# Side-chain substitutions in a minibinder for Mini-ribonuclease 3

The target is Mini-ribonuclease 3 from Bacillota.

Target sequence: MKMDLDFNILTKDANPDLMNPLVWAYIGDAVYELYVRTHLVSRGPSKVNQLHRESVKYVKASAQADFLRKITEELTEDEIRIMKRGRNTKSAVPKNADVSDYRYSTGLESILGYLYLQNKKERLMEILNMLDLEKEA

Starting binder sequence: MTAKEMREFFMQQLDEFLDEMEAEAEENGGANAEEIAEEAAEKLHEAADELLKNYGDDDDDDDDN

Co-folded model of the target and the binder:
């Protein structure tokens, strides 16, 4: 029974402004990595460790931050609000990471997780399709 | 795998894990969305790993090197 029940059961009584943005970022991280790996596999046979190394180039914080900066004008008002909540959430930044890039990557992941949990998969796909993975091939 | 097939596979994976999250939320009375979302994220990461095994060349064995 795929999605016949309103997925909003998890968020039925939740005001998006009251939910912890790191929850969205956790699932958005997984959604983004799955998308990237699916795209890289579609290019044809490669060794698994090569696919893993290629995926890191796109899922690392600096790459995600660059992607978010490029697509900001395509985001709705709600998506920008969600991104800012994720970006502004205090969390430990890795010792050698650029703080701005890490914060922006959390913002991107928050948008993706939010759209996923809200069952807005068509919009989620629109955003993901803006990623240009072919420049590095 | 064509771009269309890739999108269908991706969307199918998302649907399967949403269904699992919904079932777990019903069992827990929908109370702890954070724990359920974290579990779903782990399962999506596992699906991403399985994708590489299914469509990459399967040479992730130990080469004895």
């Amino acid at each position: 029974m795929k999605m016949d029940l309103d997925f909003n059961i998890l968020t039925k009584d939740a005001n998006p402004d009251l939910m912890n943005p790191l929850v969205w970022a956790y699932i958005g991280d997984a959604v983004y990595e799955l998308y990237v790996r699916t795209h890289l596999v579609s290019r044809g046979p490669s060794k698994v460790n090569q696919l893993h190394r290629e995926s890191v180039k796109y899922v690392k914080a600096s790459a995600q931050a660059d992607f978010l900066r490029k697509i900001t004008e395509e985001l709705t008002e709600d998506e920008i609000r969600i991104m800012k909540r994720g970006r502004n959430t205090k969390s430990a930044v890795p010792k050698n990471a650029d703080v701005s890039d890490y914060r922006y990557s959390t913002g991107l992941e928050s948008i993706l997780g939010y759209l996923y949990l809200q069952n807005k998969k068509e919009r989620l796909m629109e955003i993901l399709n803006m990623l240009d993975l072919e420049k590095e091939a | 795998m064509t771009a269309k097939e890739m999108r269908e596979f991706f969307m199918q994976q998302l649907d399967e894990f949403l269904d699992e999250m919904e079932a777990e939320a019903e069992e827990n009375g929908g109370a702890n969305a954070e724990e359920i979302a974290e579990e779903a994220a782990e399962k999506l990461h596992e699906a991403a790993d399985e994708l590489l095994k299914n469509y990459g060349d399967d040479d992730d064995d130990d080469d004895d090197n």

All structures and binding effects described here are computed, and would need to be confirmed by experiment.

## The binder helices and acidic tail

The first candidate combines E26F in the binder's first helix with E38W in its second. Neither glutamate has assignable contacts, because the starting design cannot be placed reliably on the target. Predicted binding is essentially unchanged. The placement remains uncertain with two acidic side chains turned aromatic, and the starting sequence stays as the working design.

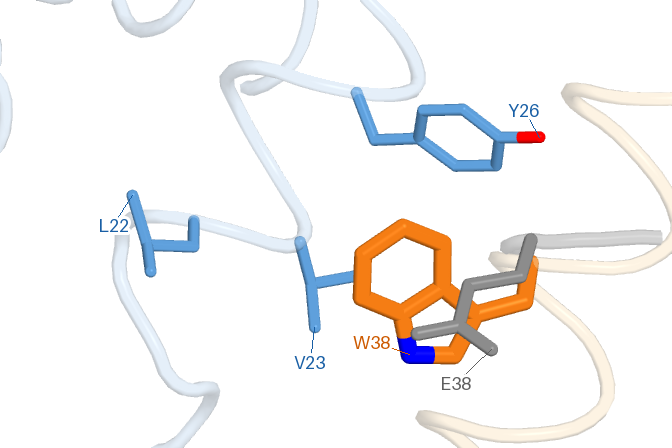
E38W near target L22, V23 and Y26, with the old side chain in gray, the new one in orange and target residues in blue. Dashes in these pictures mark polar contacts in a single prediction; the description keeps to bonds found in a majority of the models.

D57A removes one charge from the binder's acidic C-terminal tail, where D57 has no defined partner. The substitution is expected to leave affinity about where it was. No dependable binding mode emerges, and the candidate is set aside.

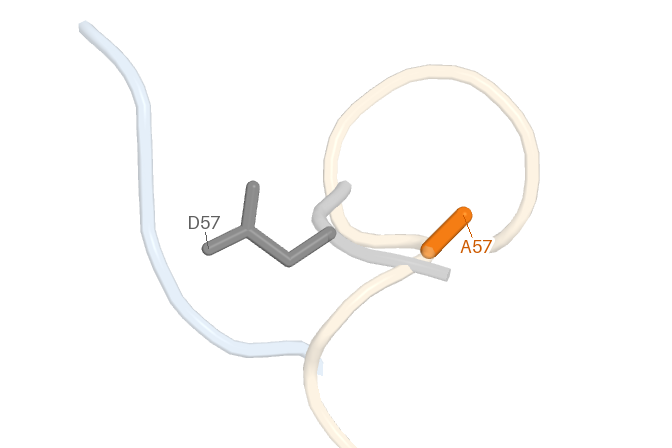
D57A, with the old binder overlaid on the new pose and no target residue close enough to draw.

I36L and Y55V both fall in the second helix, at residues whose contacts are likewise unknown. The pair gives neither a predicted gain nor a loss. Reshaping one aliphatic side chain and removing an aromatic ring leaves the complex unresolved, and the working design stands.

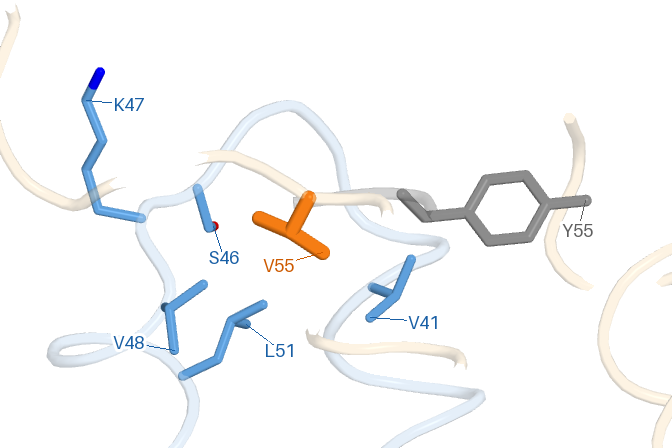
Y55V near target V41, S46, K47, V48 and L51.

Another second-helix candidate joins I36A to A41R, again with no established contacts for the original residues. It is predicted to weaken binding and is dropped. No contacts are available to explain this, although trimming one nonpolar residue and charging another could disturb the packing between the binder's helices.

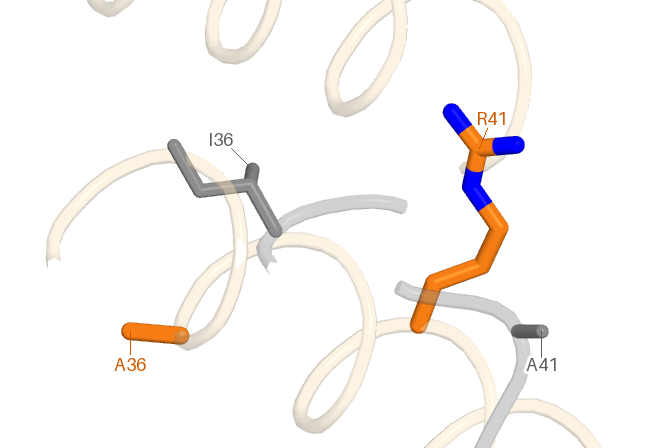
A41R and I36A, with the old binder overlaid on the new pose and no target residue within drawing range.

F10L shrinks a first-helix side chain while A48L enlarges one in the second helix. Neither original residue has a known partner at this stage. The result is a predicted loss. The binder's position is still undetermined, so the cause is unclear, and neither substitution is kept.

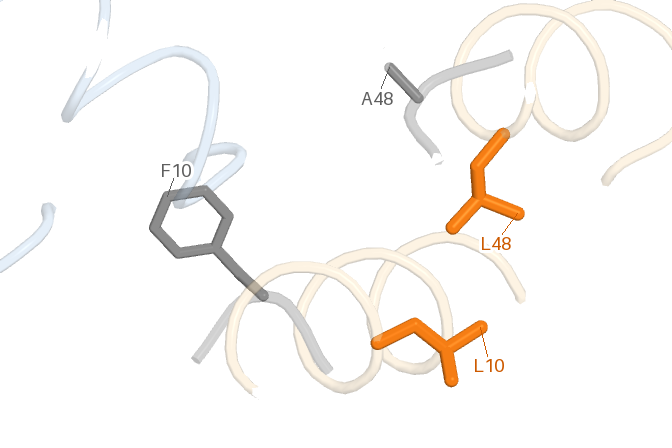
F10L and A48L, with the old binder overlaid on the new pose and no target residue near enough to show.

A48L is next paired with D49A, which replaces the neighboring aspartate, also without assigned contacts. This combination is expected to reduce affinity and is discarded. Making this stretch of helix more hydrophobic does not produce a well-defined complex.

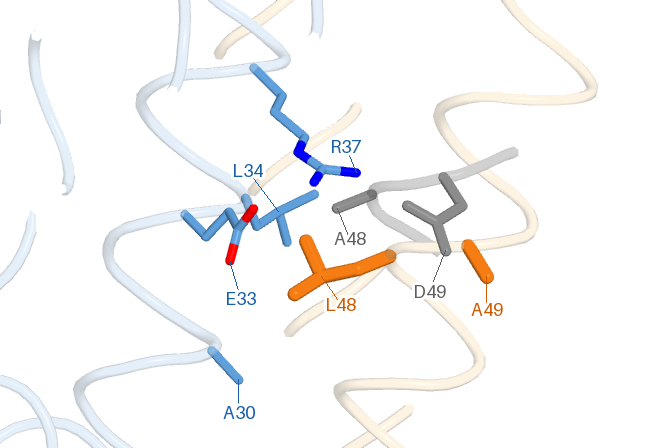
A48L and D49A near target A30, E33, L34 and R37.

M11R, which puts a positive charge in the first helix, is also tested alongside A48L, with the partners of M11 and A48 undefined. A loss is again predicted, and the starting sequence remains the working design. The binder stays poorly located. A48L recurs in three unfavorable pairs, which casts suspicion on it, but none separates it from its companion.

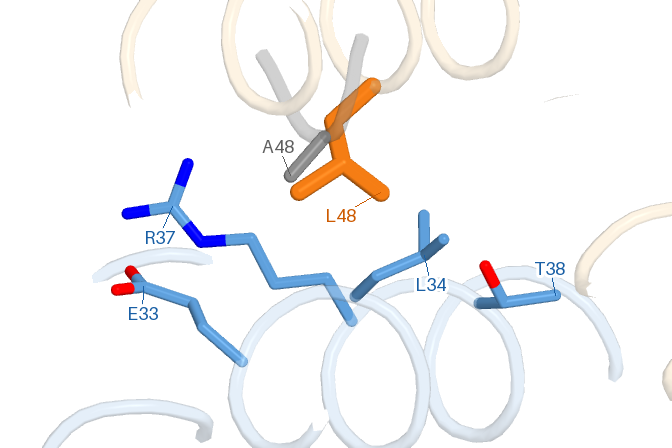
A48L near target E33, L34, R37 and T38.

## The N-terminus and the region around target Y26

M1P replaces the methionine just ahead of the first helix, a residue with no assignable contacts. This single substitution brings a large predicted gain and becomes the working design. The binder now adopts a credible pose, with P1 resting against target V41. One small contact hardly accounts for so large an effect. The rigid proline ring may also help order the start of the helix, although this is only an inference.

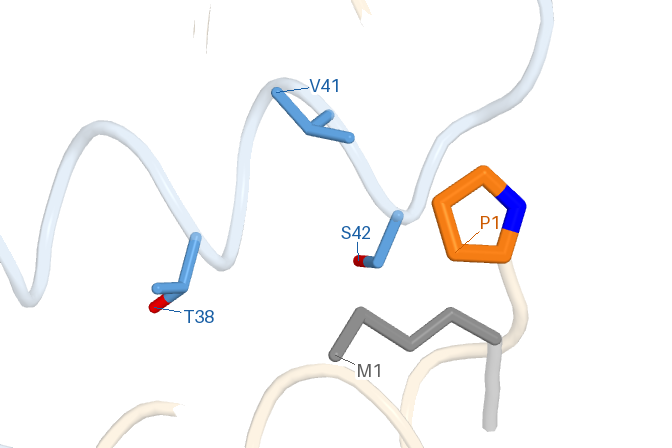
M1P near target T38, V41 and S42.

A25L and A41G are then made together. Binder A25, in the first helix, has no persistent contact with the target, whereas A41, in the second, lies against target Y26 and I27. The candidate is predicted to strengthen binding, and both substitutions are carried forward. L25 grazes target A14, and G41 lightly contacts target Y26, I27 and A30. Elsewhere, binder E38 gains contact with target V23, H45 with target Y26 and A47 with target L34, while binder L14 loses target V31. Removing a methyl group may let the second helix settle closer, though the effect cannot be assigned to either substitution alone.

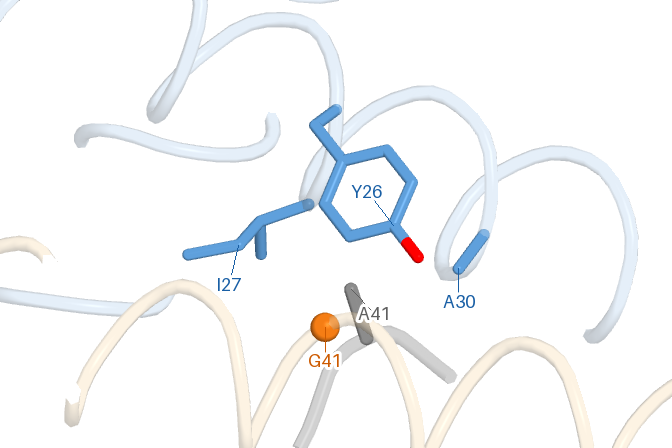
A41G near target Y26, I27 and A30.

## The first-helix face and its surroundings

M11N and D15M alter adjacent turns of the first helix. Binder M11 leans on target K121 and M125, and D15 forms a salt bridge with the same lysine. The pair is expected to reduce affinity sharply and is not retained. The binder can no longer be placed with confidence. A plausible reason is that the two positions exchange chemical character, putting a polar amide where a nonpolar side chain fitted and removing the charge that complemented target K121.

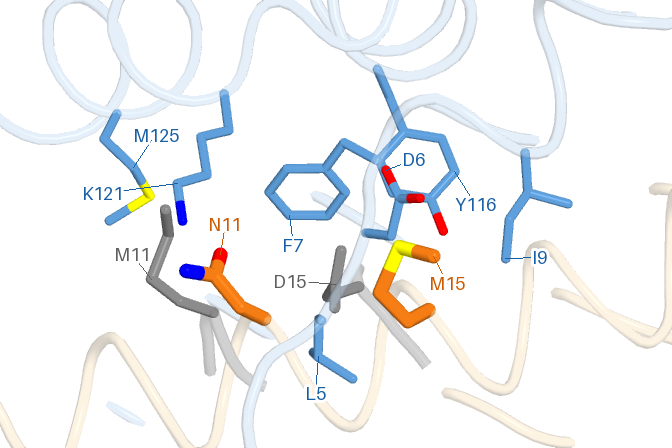
M11N and D15M near target L5, D6, F7, I9, Y116, K121 and M125.

F17Y adds a hydroxyl to a first-helix ring that only brushes target Y116. It comes with G30I in the loop between the helices, where the glycine makes slight contact with target L10. A large loss is predicted, so the working design stands. The pose becomes unreliable, which such marginal contacts do little to explain. Isoleucine may be unable to adopt the turn that glycine allows, or the hydroxyl may be poorly accommodated.

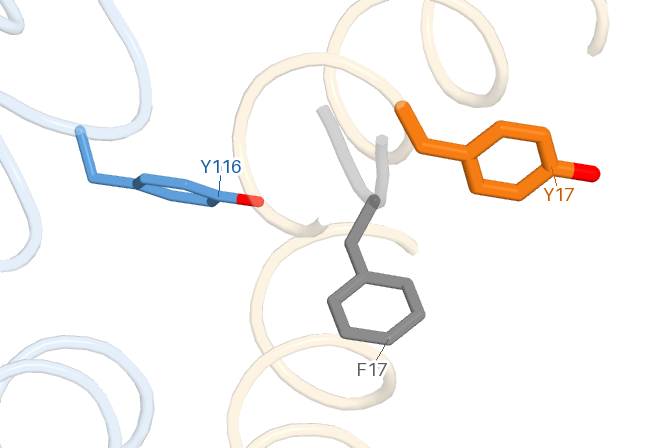
F17Y near target Y116, with the variant overlaid on the earlier design's pose.

M11P is combined with A48L. Binder M11 contacts target K121 and M125, while A48 sits against target L34 and hydrogen-bonds through its backbone to target R37. These substitutions are predicted to weaken binding greatly and are discarded. No trustworthy pose survives. Proline within a helix lacks the amide hydrogen needed for regular backbone bonding, and leucine may crowd the space that alanine occupies, so either could be responsible.

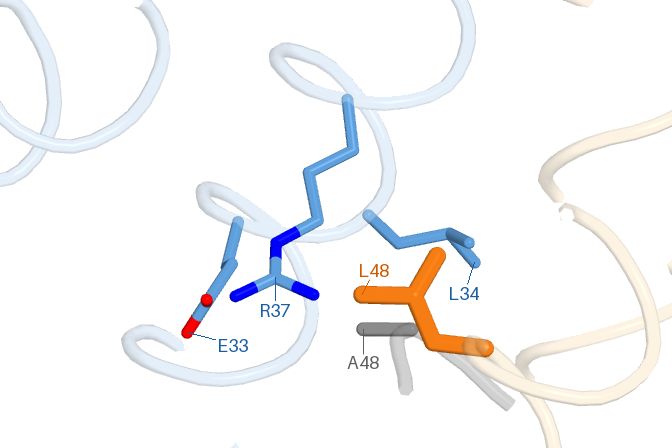
A48L near target E33, L34 and R37.

F10R changes a first-helix residue nestled among target L34, Y35, M125 and L128. On its own, it causes a large predicted loss and is rejected. The modelled complex loses its definition, probably because a charged guanidinium group is costly to bury among these largely nonpolar side chains. The earlier F10L candidate is compatible with a preference for phenylalanine, but carried a second substitution.

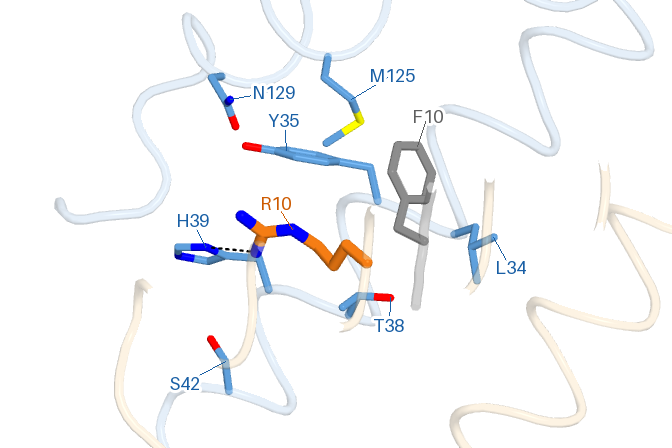
F10R near target L34, Y35, T38, H39, S42, M125 and N129.

## The target Y116 and V41 patches and the interface edges

L18F and L52F enlarge one leucine in each helix. Binder L18 contacts target Y116 and N119, with a backbone hydrogen bond to Y116, and binder L52 meets target R37 and L51. The candidate is expected to enhance affinity and becomes the working design. F18 keeps the leucine's interactions and adds target L117. F52 retains target R37 and L51 and also reaches target V41, H52 and S55. Binder A47 loses target L34, and binder D49 loses a salt bridge to target R37. Broader coverage by the rings seems to outweigh these losses, though their separate contributions are unknown.

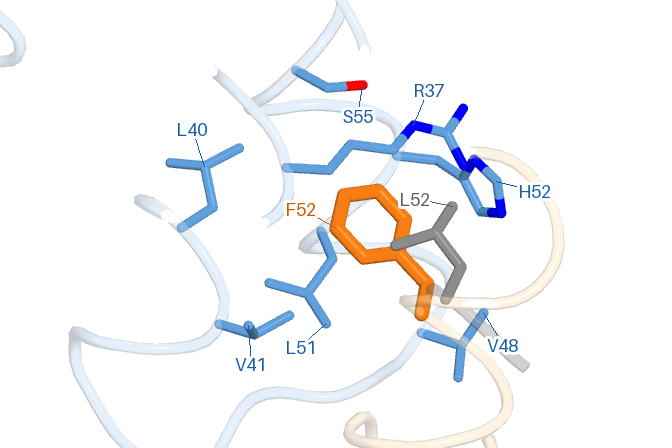
L52F near target R37, L40, V41, V48, L51, H52 and S55.

P1L is paired with A33M, near the start of the second helix. Binder P1 now only skims target V41 and S42, and A33 is in light contact with target A14 and M19. The outcome is a large predicted loss, and both original residues are kept. The binder still has a defined pose, with L1 against target S42, M33 against target M19 and binder Q13 newly against target L34. These contacts do not explain the loss. Giving up the proline would fit the earlier M1P result, but A33M may also contribute.

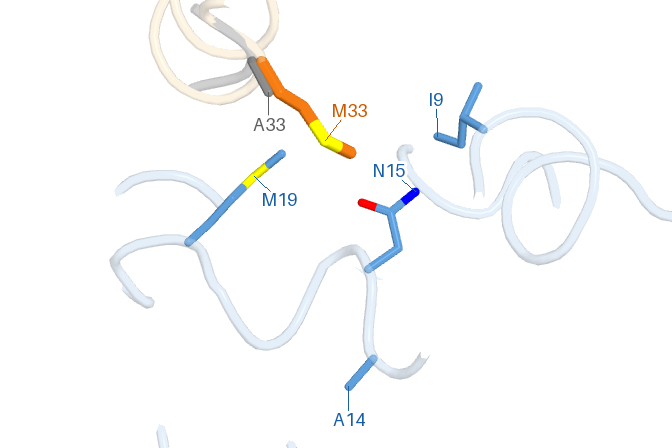
A33M near target I9, A14, N15 and M19.

A3L enlarges a residue at the start of the first helix that just reaches target S42. Binding is predicted to weaken markedly, and the alanine stays. The variant has no reliable placement, suggesting that leucine does not fit where the binder passes the end of this target helix. A light contact need not mean there is room to grow.

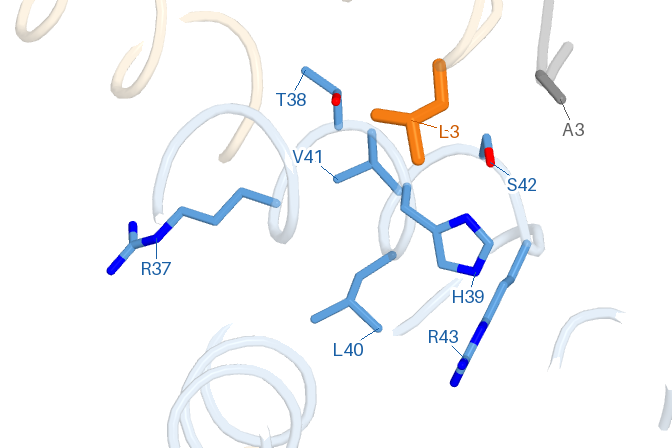
A3L near target R37, T38, H39, L40, V41, S42 and R43, with the variant overlaid on the earlier design's pose.

E38M and L51V both lie in the second helix. Binder E38 rests against target V23, and binder L51 against target R37, T38 and V41. Together they yield a predicted gain and enter the working design. M38 keeps target V23 and adds target Y26, while V51 holds the same partners as the leucine. Methionine plausibly suits this nonpolar patch better than a carboxylate does, but a closer fit by the smaller valine could matter too.

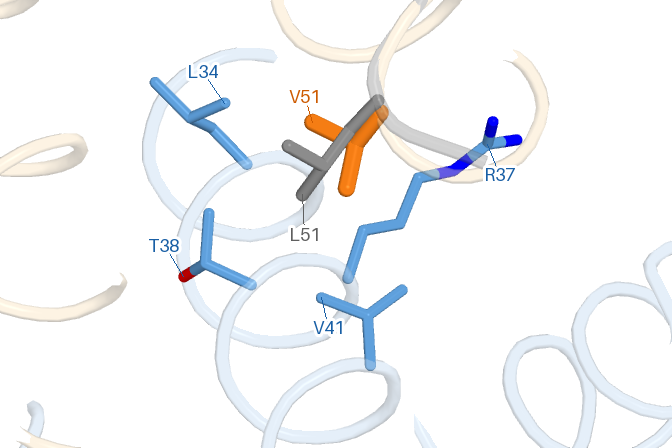
L51V near target L34, R37, T38 and V41.

D61N neutralizes a tail aspartate that makes no lasting contact with the target. No appreciable change in affinity is expected, and the substitution is not adopted. The asparagine also finds no regular partner, consistent with a position outside the interface.

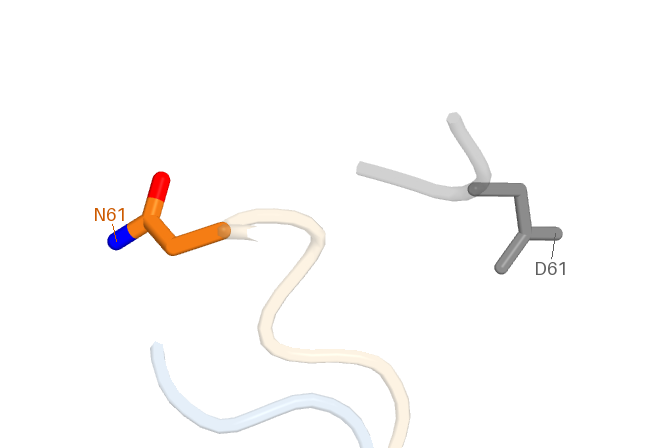
D61N, with the old binder overlaid on the new pose and no target residue close enough to draw.

## The whole interface

The best design carries M1P, L18F, A25L, E38M, A41G, L51V and L52F. It has a confidently modelled interface and is predicted to bind far more strongly than the starting sequence.

Best design sequence: PTAKEMREFFMQQLDEFFDEMEAELEENGGANAEEIAMEAGEKLHEAADEVFKNYGDDDDDDDDN

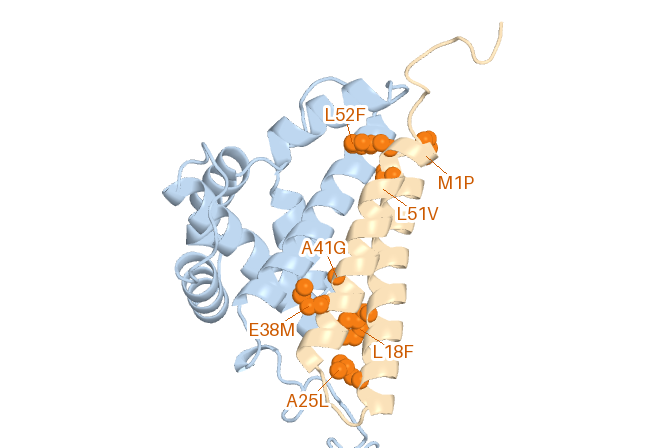
The whole complex, with the target in pale blue, the binder in pale orange and side chains that differ from the start as orange spheres.

The predictions favor a largely nonpolar binding face spread over both helices. In the first, binder F10 occupies the patch formed by target V31, L34, Y35, M125 and L128, and has the clearest support from a single substitution. Binder M6 and F9 cover target T38, while L14, F18 and M21 cover target Y116 and L117. Nonpolar M11 and acidic D15 together engage target K121.

In the second helix, the favored pattern is methionine at 38 against target V23 and Y26, valine at 51 beside target T38, and phenylalanine at 52 across target R37, V41 and H52. The support for each comes from paired substitutions, as does that for small residues at 41 and 48. Binder H45 adds a hydrogen bond to the backbone of target Y26, and tail residues D57 to D59 hydrogen-bond along target S46 to N49.

The predictions also favor proline at the N-terminus, and argue against a positive charge at binder position 10 or added bulk at position 3. More tentatively, they discourage leucine at 48, polar residues or proline at 11, and loss of the acid at 15 or the loop glycine at 30.